Engineer: The target is an OsmC family protein from Cellulophaga, possibly just one domain of it, and the binder is a nanobody of 119 residues.

The target sequence is: MNYSSAATAISRQGATIKIKQSTVAFGITAATATTLPNPAELFLGSLSACMLKNVERFSLLMDFTYTTAAITIEATRLEKPPRIDEIQYLLKIHSKDEHLNLSLLKKNIEKYGTIYNTVKEVCSITGVIEIVTE

The starting design is: QVQLAETGGGLVQPGGARTLSCAASESIENIIFLGWYRQAPGKPRELVAEIFDDEPTKYGDSLKGRFTISRDNAANTVNLQMNNLAPEDTALYYCNARLIRGDLAAKYWGQGTQVTVSS

This is the structural model for those sequences.
Amino acid sequence: MNYSSAATAISRQGATIKIKQSTVAFGITAATATTLPNPAELFLGSLSACMLKNVERFSLLMDFTYTTAAITIEATRLEKPPRIDEIQYLLKIHSKDEHLNLSLLKKNIEKYGTIYNTVKEVCSITGVIEIVTE
Amino acid sequence: QVQLAETGGGLVQPGGARTLSCAASESIENIIFLGWYRQAPGKPRELVAEIFDDEPTKYGDSLKGRFTISRDNAANTVNLQMNNLAPEDTALYYCNARLIRGDLAAKYWGQGTQVTVSS
């Protein structure tokens, strides 16, 4: 399987990523620094998407049900050289399924996540998965 | 598509033992979950046993202790050892494989092998 992405920027104006039929605006100027995502935030967003996609995929493989899944990810910026490290996540799964095996789900998400596996080669990743029954 | 072939079924006397084997057309090292299910006439298909990597993850209610699932990577099979068989264990036994195919969840079933425990 091959992946592709395209992006354009207009000097001193805006920038977009285009993938398939979707576009994502991102910030390249000081004027947009507080309102548009920067590259580090997009990087964390891609890891979030990887993990949520795997919740859906393993709900089918493990035969559990859920209504919503929500994740927050935080990371630390290092300075010499500038890079991301110390990634921490909290994944909340809204489910009343008493047979959902959280330990097994966590192992699968961390084993079969393409972006997860790529990032863990260079960053520490720790996190928690919780069931929310409400 | 993964093809699964069950063997080892047949007629068994009560209290007897039998080992079912399931051969896969692809390496089972690439399959995330392997399992055995069974279906008696007029009943829904039910879980017998499931294995993730080398560790059993589930057994059907009341089957743990009598039935043991194992994986044999060298033979490329998943096996079900059944002990102390009773007429209630009479069913068509299916092998099941679950994996990621083209970034999506995929499930495959064998044609099944019949186990009949005489009463």
């Amino acid at each position: 399987m091959n992946y592709s992405s395209a992006a354009t920027a207009i000097s001193r104006q805006g920038a977009t990523i285009k993938i398939k039929q979707s576009t994502v605006a991102f910030g390249i100027t000081a004027a947009t620094a507080t309102t548009l995502p920067n590259p580090a935030e997009l990087f964390l967003g891609s890891l979030s998407a990887c993990m949520l996609k795997n919740v859906e995929r393993f709900s089918l493989l493990m035969d559990f049900t859920y209504t919503t899944a929500a994740i927050t990810i935080e990371a630390t910026r290092l300075e010499k050289p500038p890079r991301i490290d110390e990634i921490q996540y909290l994944l909340k799964i809204h489910s009343k399924d008493e047979h959902l095996n959280l330990s097994l789900l966590k192992k699968n998400i961390e084993k079969y996540g393409t972006i997860y596996n790529t990032v863990k080669e260079v960053c520490s990743i720790t996190g928690v998965i919780e069931i929310v029954t409400e | 598509q993964v093809q699964l072939a069950e063997t080892g079924g047949g007629l068994v006397q009560p209290g007897g033992a039998r080992t079912l084997s399931c051969a896969a057309s692809e390496s089972i090292e690439n399959i995330i979950f392997l399992g055995w299910y069974r279906q008696a006439p007029g009943k829904p298909r039910e879980l017998v046993a499931e294995i993730f990597d080398d560790e059993p993850t589930k057994y059907g209610d009341s089957l743990k202790g009598r039935f043991t699932i194992s994986r044999d990577n060298a033979a490329n099979t998943v096996n079900l050892q059944m002990n102390n068989l009773a007429p209630e264990d009479t069913a068509l036994y299916y092998c099941n494989a679950r994996l990621i195919r083209g970034d999506l969840a995929a499930k495959y079933w064998g044609q099944g092998t019949q186990v009949t425990v005489s009463s």

Where does the nanobody sit?

Analyst: On a mostly helical site. The target's Phe58, Leu60, Leu61, Met62, Leu104 and Tyr112 offer a hydrophobic surface, accompanied by charged residues such as Lys53, Arg57 and Lys111. Structures and outcomes here are all computed rather than measured, with each effect drawn from comparing predicted interfaces. Numbering runs sequentially along each chain, without an antibody scheme.

Engineer: What happens when the binder's alanine 105 goes to aspartate?

Analyst: The mutant comes out far behind the starting design in the prediction. Ala105, in CDR3, rests against the target's Leu60 and Leu61, and with aspartate the model cannot place the nanobody reliably. A charge is probably costly to bury against those leucines, and the extra size may also matter.

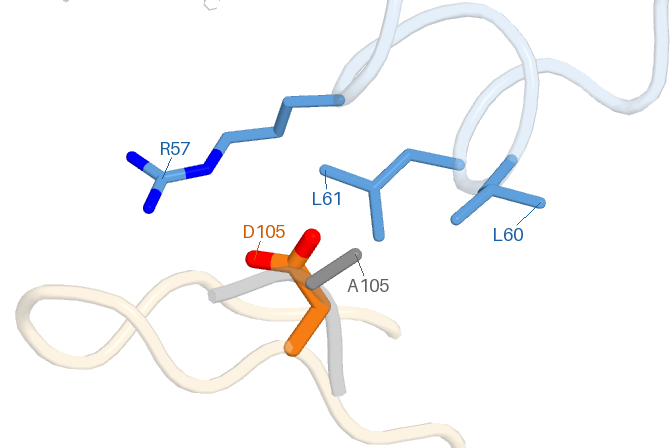
Alanine 105 to aspartate near the target's Arg57, Leu60 and Leu61, with the old side chain gray, the new one orange and target residues blue. In every panel, a dashed line is a polar contact in that particular model; only those that persist from model to model count as bonds in the text.

Engineer: And aspartate 103 to phenylalanine, also in CDR3?

Analyst: Predicted binding is much weaker. The binder's Asp103 forms salt bridges with the target's Lys53 and Arg57, makes a backbone hydrogen bond to Arg57 and touches Met1. The mutant has no trustworthy pose, which suggests that this positive patch needs a charged partner that an aromatic ring cannot supply.

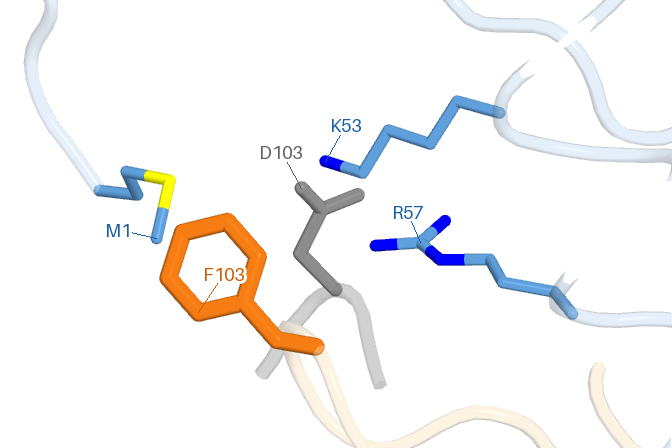
Aspartate 103 to phenylalanine, with the target's Met1, Lys53 and Arg57.

Engineer: What about phenylalanine 33 to tryptophan in CDR1?

Analyst: The predicted effect is strongly negative. Phe33 nestles among the target's Phe58, Met62 and Leu104, whereas tryptophan lies against Leu61 and Met62. CDR2 picks up contacts, but the binder's Arg98 stops leaning on the target's Leu61. The larger ring seems to fit poorly and shift the interface.

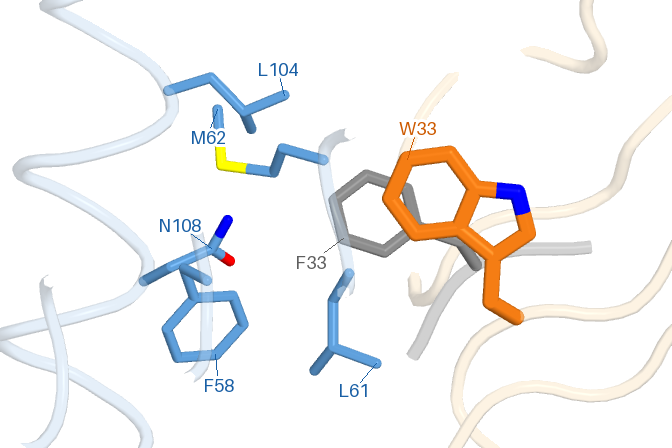
Phenylalanine 33 to tryptophan, with the target's Phe58, Leu61, Met62, Leu104 and Asn108.

Engineer: How does the binder's leucine 104 to phenylalanine fare?

Analyst: It falls far behind in the prediction. Either side chain only grazes the target's Arg57, but the CDR3 neighbors change: Asp103 loses its salt bridge and backbone hydrogen bond to Arg57, and Ala105 leaves the target's Leu60. Gains elsewhere do not compensate, so the swap probably disturbs how the loop sits.

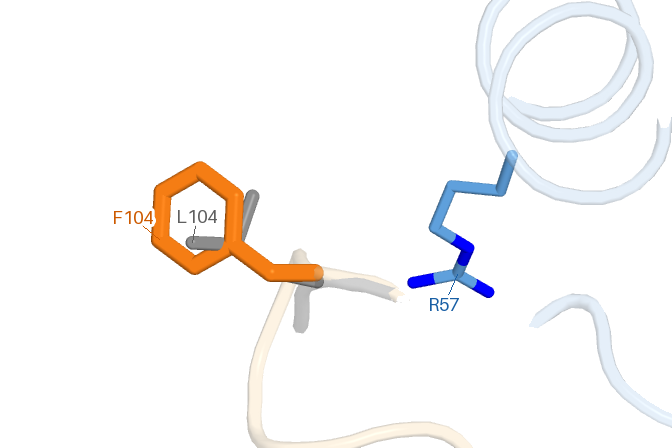
Leucine 104 to phenylalanine, beside the target's Arg57.

Engineer: What does lysine 58 to arginine do in CDR2?

Analyst: Predicted binding is stronger, and this mutant becomes the current lead. The lysine only brushes the target's Met62, while arginine forms a salt bridge with Asp63, in a target loop. Both are positive, so arginine's longer reach and broad guanidinium group are the likely advantage.

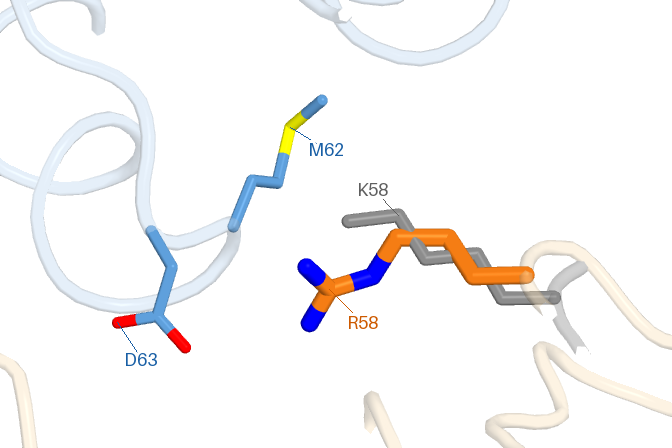
Lysine 58 to arginine, with the target's Met62 and Asp63.

Engineer: Suppose we then take that arginine 58 to alanine.

Analyst: That comes out far behind the current lead in the prediction. Alanine cannot reach the target's Asp63, so the salt bridge disappears. The binder's Phe33 also loses touch with the target's Leu61, and its Asp103 with Met1. This supports a role for arginine in anchoring the pose.

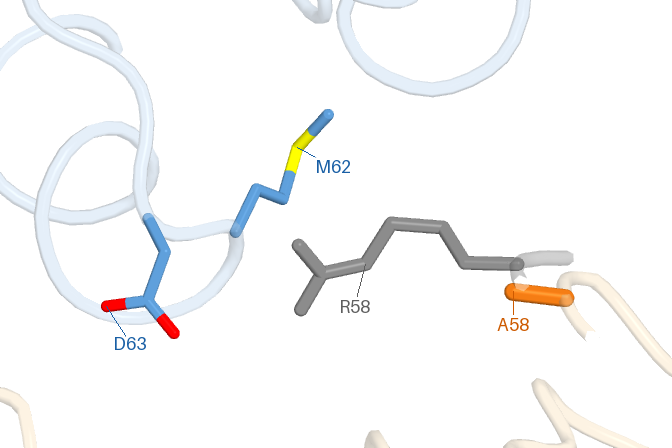
Arginine 58 to alanine, with the target's Met62 and Asp63.

Engineer: Back in CDR3, what about alanine 106 to leucine?

Analyst: The predicted effect is negative. Both residues just skim the target's Leu61. The binder's Ile100 and Gly102 gain contacts, but its Asp103 gives up the salt bridge and backbone hydrogen bond to the target's Arg57. The added bulk appears to rearrange the loop without adding useful contact of its own.

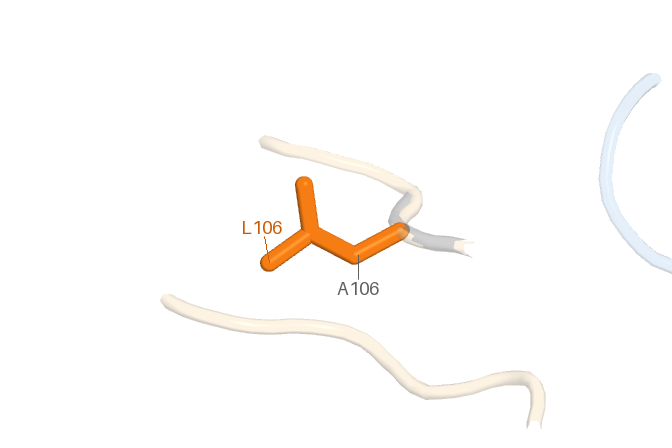
Alanine 106 to leucine, with no target residue near enough to draw.

Engineer: And alanine 105 to leucine?

Analyst: The model predicts much weaker binding. Leucine still meets the target's Leu60 and Leu61, but the binder's Arg58 and Arg98 both lose their salt bridges to Asp63, and its Ile100 exchanges the target's Tyr112 for Leu61. The chemistry matches, so size is the likelier problem, pushing the nanobody out of register.

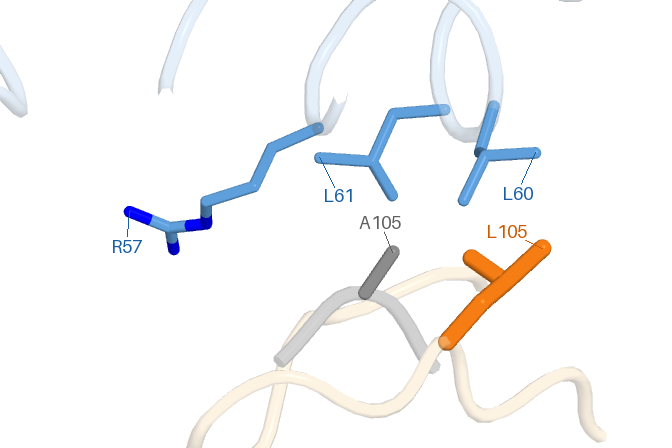
Alanine 105 to leucine, with the target's Arg57, Leu60 and Leu61.

Engineer: What comes of alanine 106 to phenylalanine?

Analyst: It trails the current lead in the prediction. The ring hardly engages the target's Leu61 either. As with leucine here, the binder's Ile100 gains Leu61 while its Asp103 loses the backbone hydrogen bond to the target's Arg57. Ala105 also slips off the target's Leu60. Both larger residues seem to unsettle CDR3.

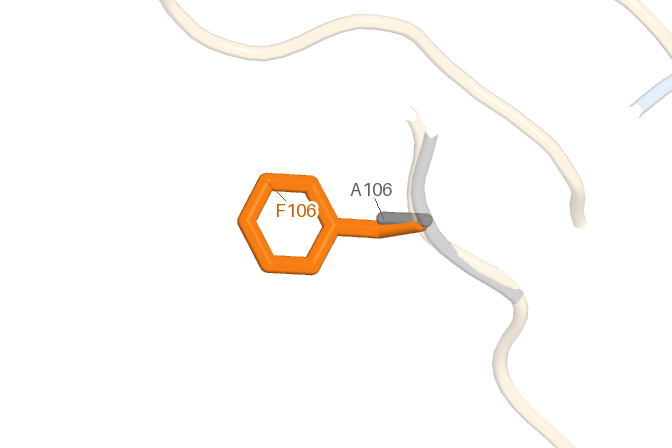
Alanine 106 to phenylalanine, with no target residue in drawing range.

Engineer: How about leucine 99 to valine, in the same loop?

Analyst: The predicted effect is large and negative. Neither residue has more than a glancing contact with the target's Leu61. Yet despite some gains, the binder's Ile32 loses the target's Phe58, its Arg58 loses Asp63, and its Asp103 loses the backbone hydrogen bond to Arg57. Leu99 may support the loop's shape in a way that shorter, beta-branched valine cannot.

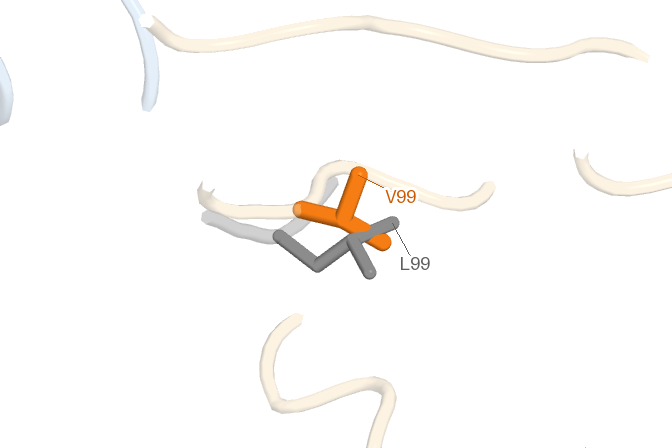
Leucine 99 to valine, with no target residue close enough to show.

Engineer: What does the model make of alanine 105 to valine?

Analyst: This mutant lands far behind in the prediction. Alanine's fit against the target's Leu60 and Leu61 gives way to an uncertain pose. Aspartate, leucine and valine differ in chemistry but are all larger than alanine, so the simplest inference is that there is little room here.

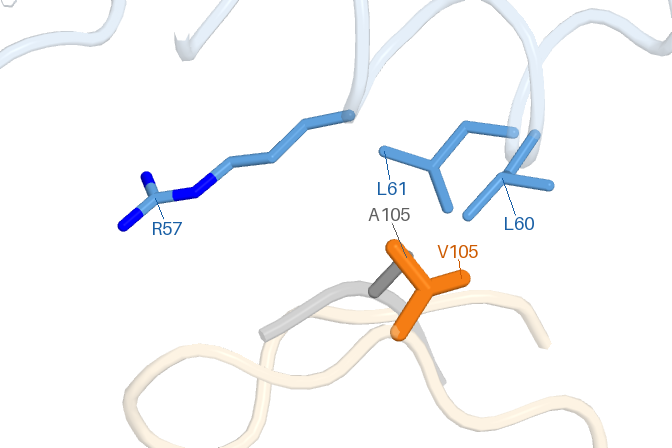
Alanine 105 to valine, with the target's Arg57, Leu60 and Leu61.

Engineer: And the binder's lysine 107 to asparagine?

Analyst: Predicted binding is much weaker. In the current lead, this CDR3 lysine hydrogen-bonds to the backbone of the target's Leu60 and forms a salt bridge with Asp63. Asparagine holds neither, presumably because it is short and neutral. The binder's Arg98 also loses Asp63, and its Asp103 loses the backbone hydrogen bond to the target's Arg57.

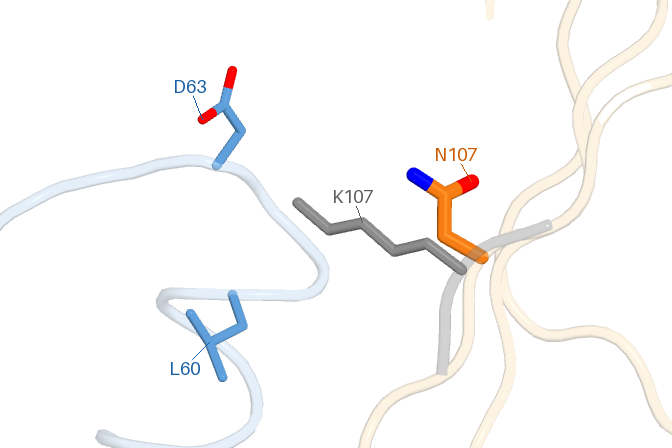
Lysine 107 to asparagine, with the target's Leu60 and Asp63.

Engineer: What about glycine 102 to asparagine in CDR3?

Analyst: It comes out ahead in the prediction and becomes the current lead, keeping Arg58. Neither residue makes a lasting contact with the target, so the contacts do not explain the gain. Replacing flexible glycine might steady the loop, but that is conjecture.

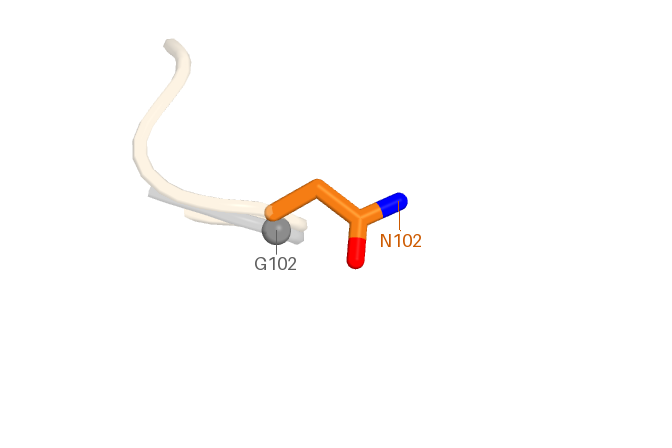
Glycine 102 to asparagine, with no target residue near enough to draw.

Engineer: In CDR1, how does isoleucine 32 to valine fare?

Analyst: The predicted effect is negative. Ile32 lies against the target's Phe58 and Tyr112, while valine, one carbon smaller, keeps only Tyr112. The binder's Phe33 and Ile100 lose the target's Phe58 too, so that carbon seems to help hold a hydrophobic cluster together.

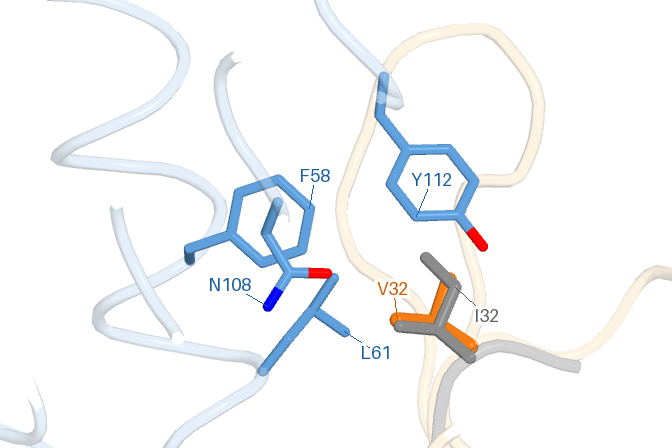
Isoleucine 32 to valine, with the target's Phe58, Leu61, Asn108 and Tyr112.

Engineer: And the binder's threonine 57 to leucine, in CDR2?

Analyst: Predicted binding is weaker. Leucine touches the target's Leu104 just as threonine does, but next door the binder's Arg58 loses its salt bridge with the target's Asp63. The bulkier, nonpolar side chain may nudge that arginine out of position.

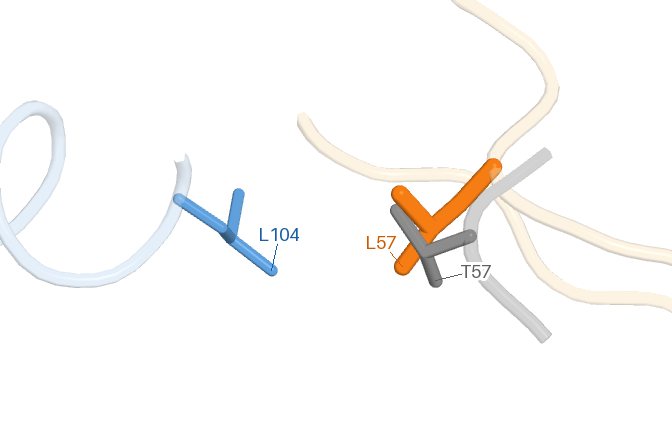
Threonine 57 to leucine, beside the target's Leu104.

Engineer: What about threonine 57 to isoleucine?

Analyst: That ends up far behind in the prediction. Isoleucine loses the contact with the target's Leu104, and the binder's Arg58 again parts from Asp63. Other CDR2 residues gain contacts, but in CDR1 Ile32 leaves the target's Phe58 and Phe33 leaves its Leu104. Isoleucine keeps threonine's branching, so threonine's smaller size or its hydroxyl probably matters.

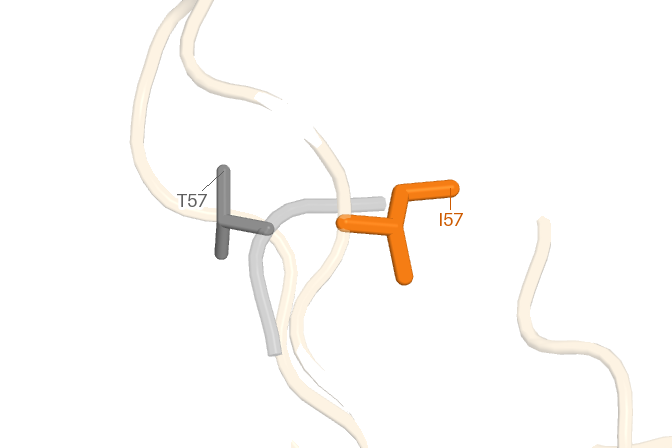
Threonine 57 to isoleucine, with the old binder laid onto the new pose and no target residue close enough to draw.

Engineer: What happens with phenylalanine 52 to aspartate, also in CDR2?

Analyst: The predicted effect is positive, making this the current lead, with Arg58 and Asn102 retained. Phe52 rests against the target's Leu104 and Asn108. Aspartate instead forms a salt bridge with the target's Lys107, and the binder's Asp53 now pairs with that lysine too. This edge of the site apparently rewards complementary charge more than aromatic packing.

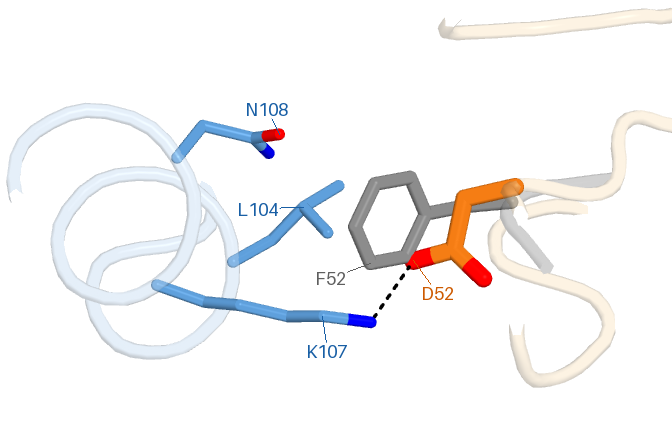
Phenylalanine 52 to aspartate, with the target's Leu104, Lys107 and Asn108.

Engineer: And isoleucine 100 to leucine in CDR3?

Analyst: Predicted binding is much weaker. Ile100 fits against the target's Arg57, Phe58 and Tyr112, and with leucine the model finds no dependable placement for the nanobody. The two are isomers, so the position of the branch is the likely cause.

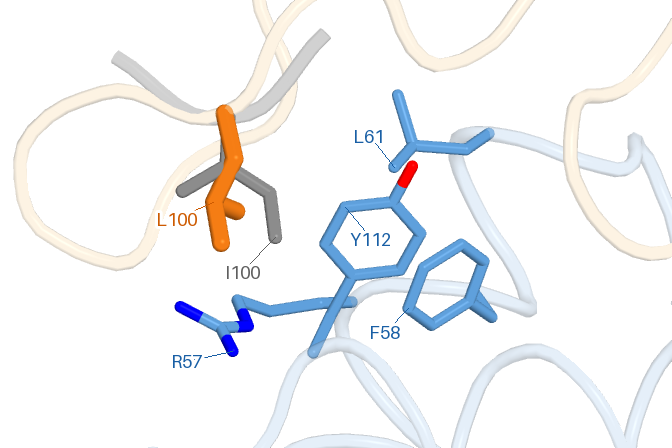
Isoleucine 100 to leucine, with the mutant laid onto the earlier design's pose beside the target's Arg57, Phe58, Leu61 and Tyr112.

Engineer: Which design is best overall?

Analyst: The one combining lysine 58 to arginine, glycine 102 to asparagine and phenylalanine 52 to aspartate. It comes out far ahead of the starting design in the prediction, and its interface is modelled with confidence.

Its sequence is: QVQLAETGGGLVQPGGARTLSCAASESIENIIFLGWYRQAPGKPRELVAEIDDDEPTRYGDSLKGRFTISRDNAANTVNLQMNNLAPEDTALYYCNARLIRNDLAAKYWGQGTQVTVSS

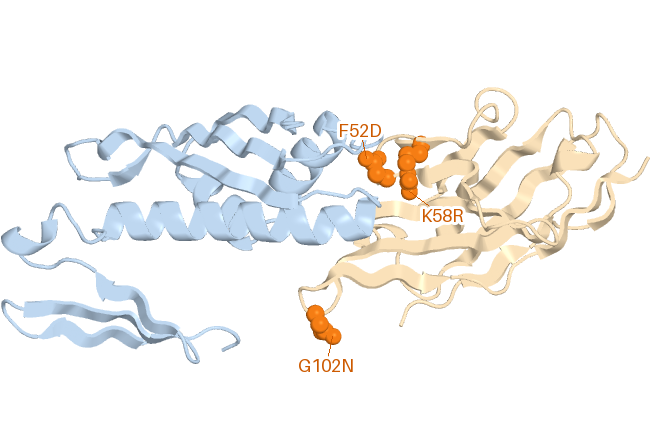
The whole final complex, with the target pale blue, the binder pale orange and side chains that differ from the start as orange spheres.

Engineer: So what does this target want from a binder?

Analyst: The predictions favor a closely fitted hydrophobic center. The binder's Ile32 and Ile100 cover the target's Phe58 and Tyr112, its Phe33 meets the target's Phe58, Leu61, Met62 and Leu104, and its small Ala105 tucks against Leu60 and Leu61. Threonine is preferred at binder position 57, beside the target's Leu104.

Around that center, they favor complementary charges. The binder's Asp103 pairs with the target's Lys53 and Arg57, and its Asp52 and Asp53 with the target's Lys107, with Asp53 also reaching Lys111. The target's Asp63 takes long, positive side chains, supplied by the binder's Arg58, Arg98 and Lys107. Asparagine is favored over glycine at binder position 102, for reasons that remain unclear.

The predictions argue against removing those charges, enlarging the binder's positions 33, 105 or 106, or putting a bulky hydrophobic residue at its position 57. Even conservative swaps at its Ile32 and Ile100 are disfavored, as are those tried at its Leu99 and Leu104, which scarcely meet the target but appear to keep CDR3 in shape.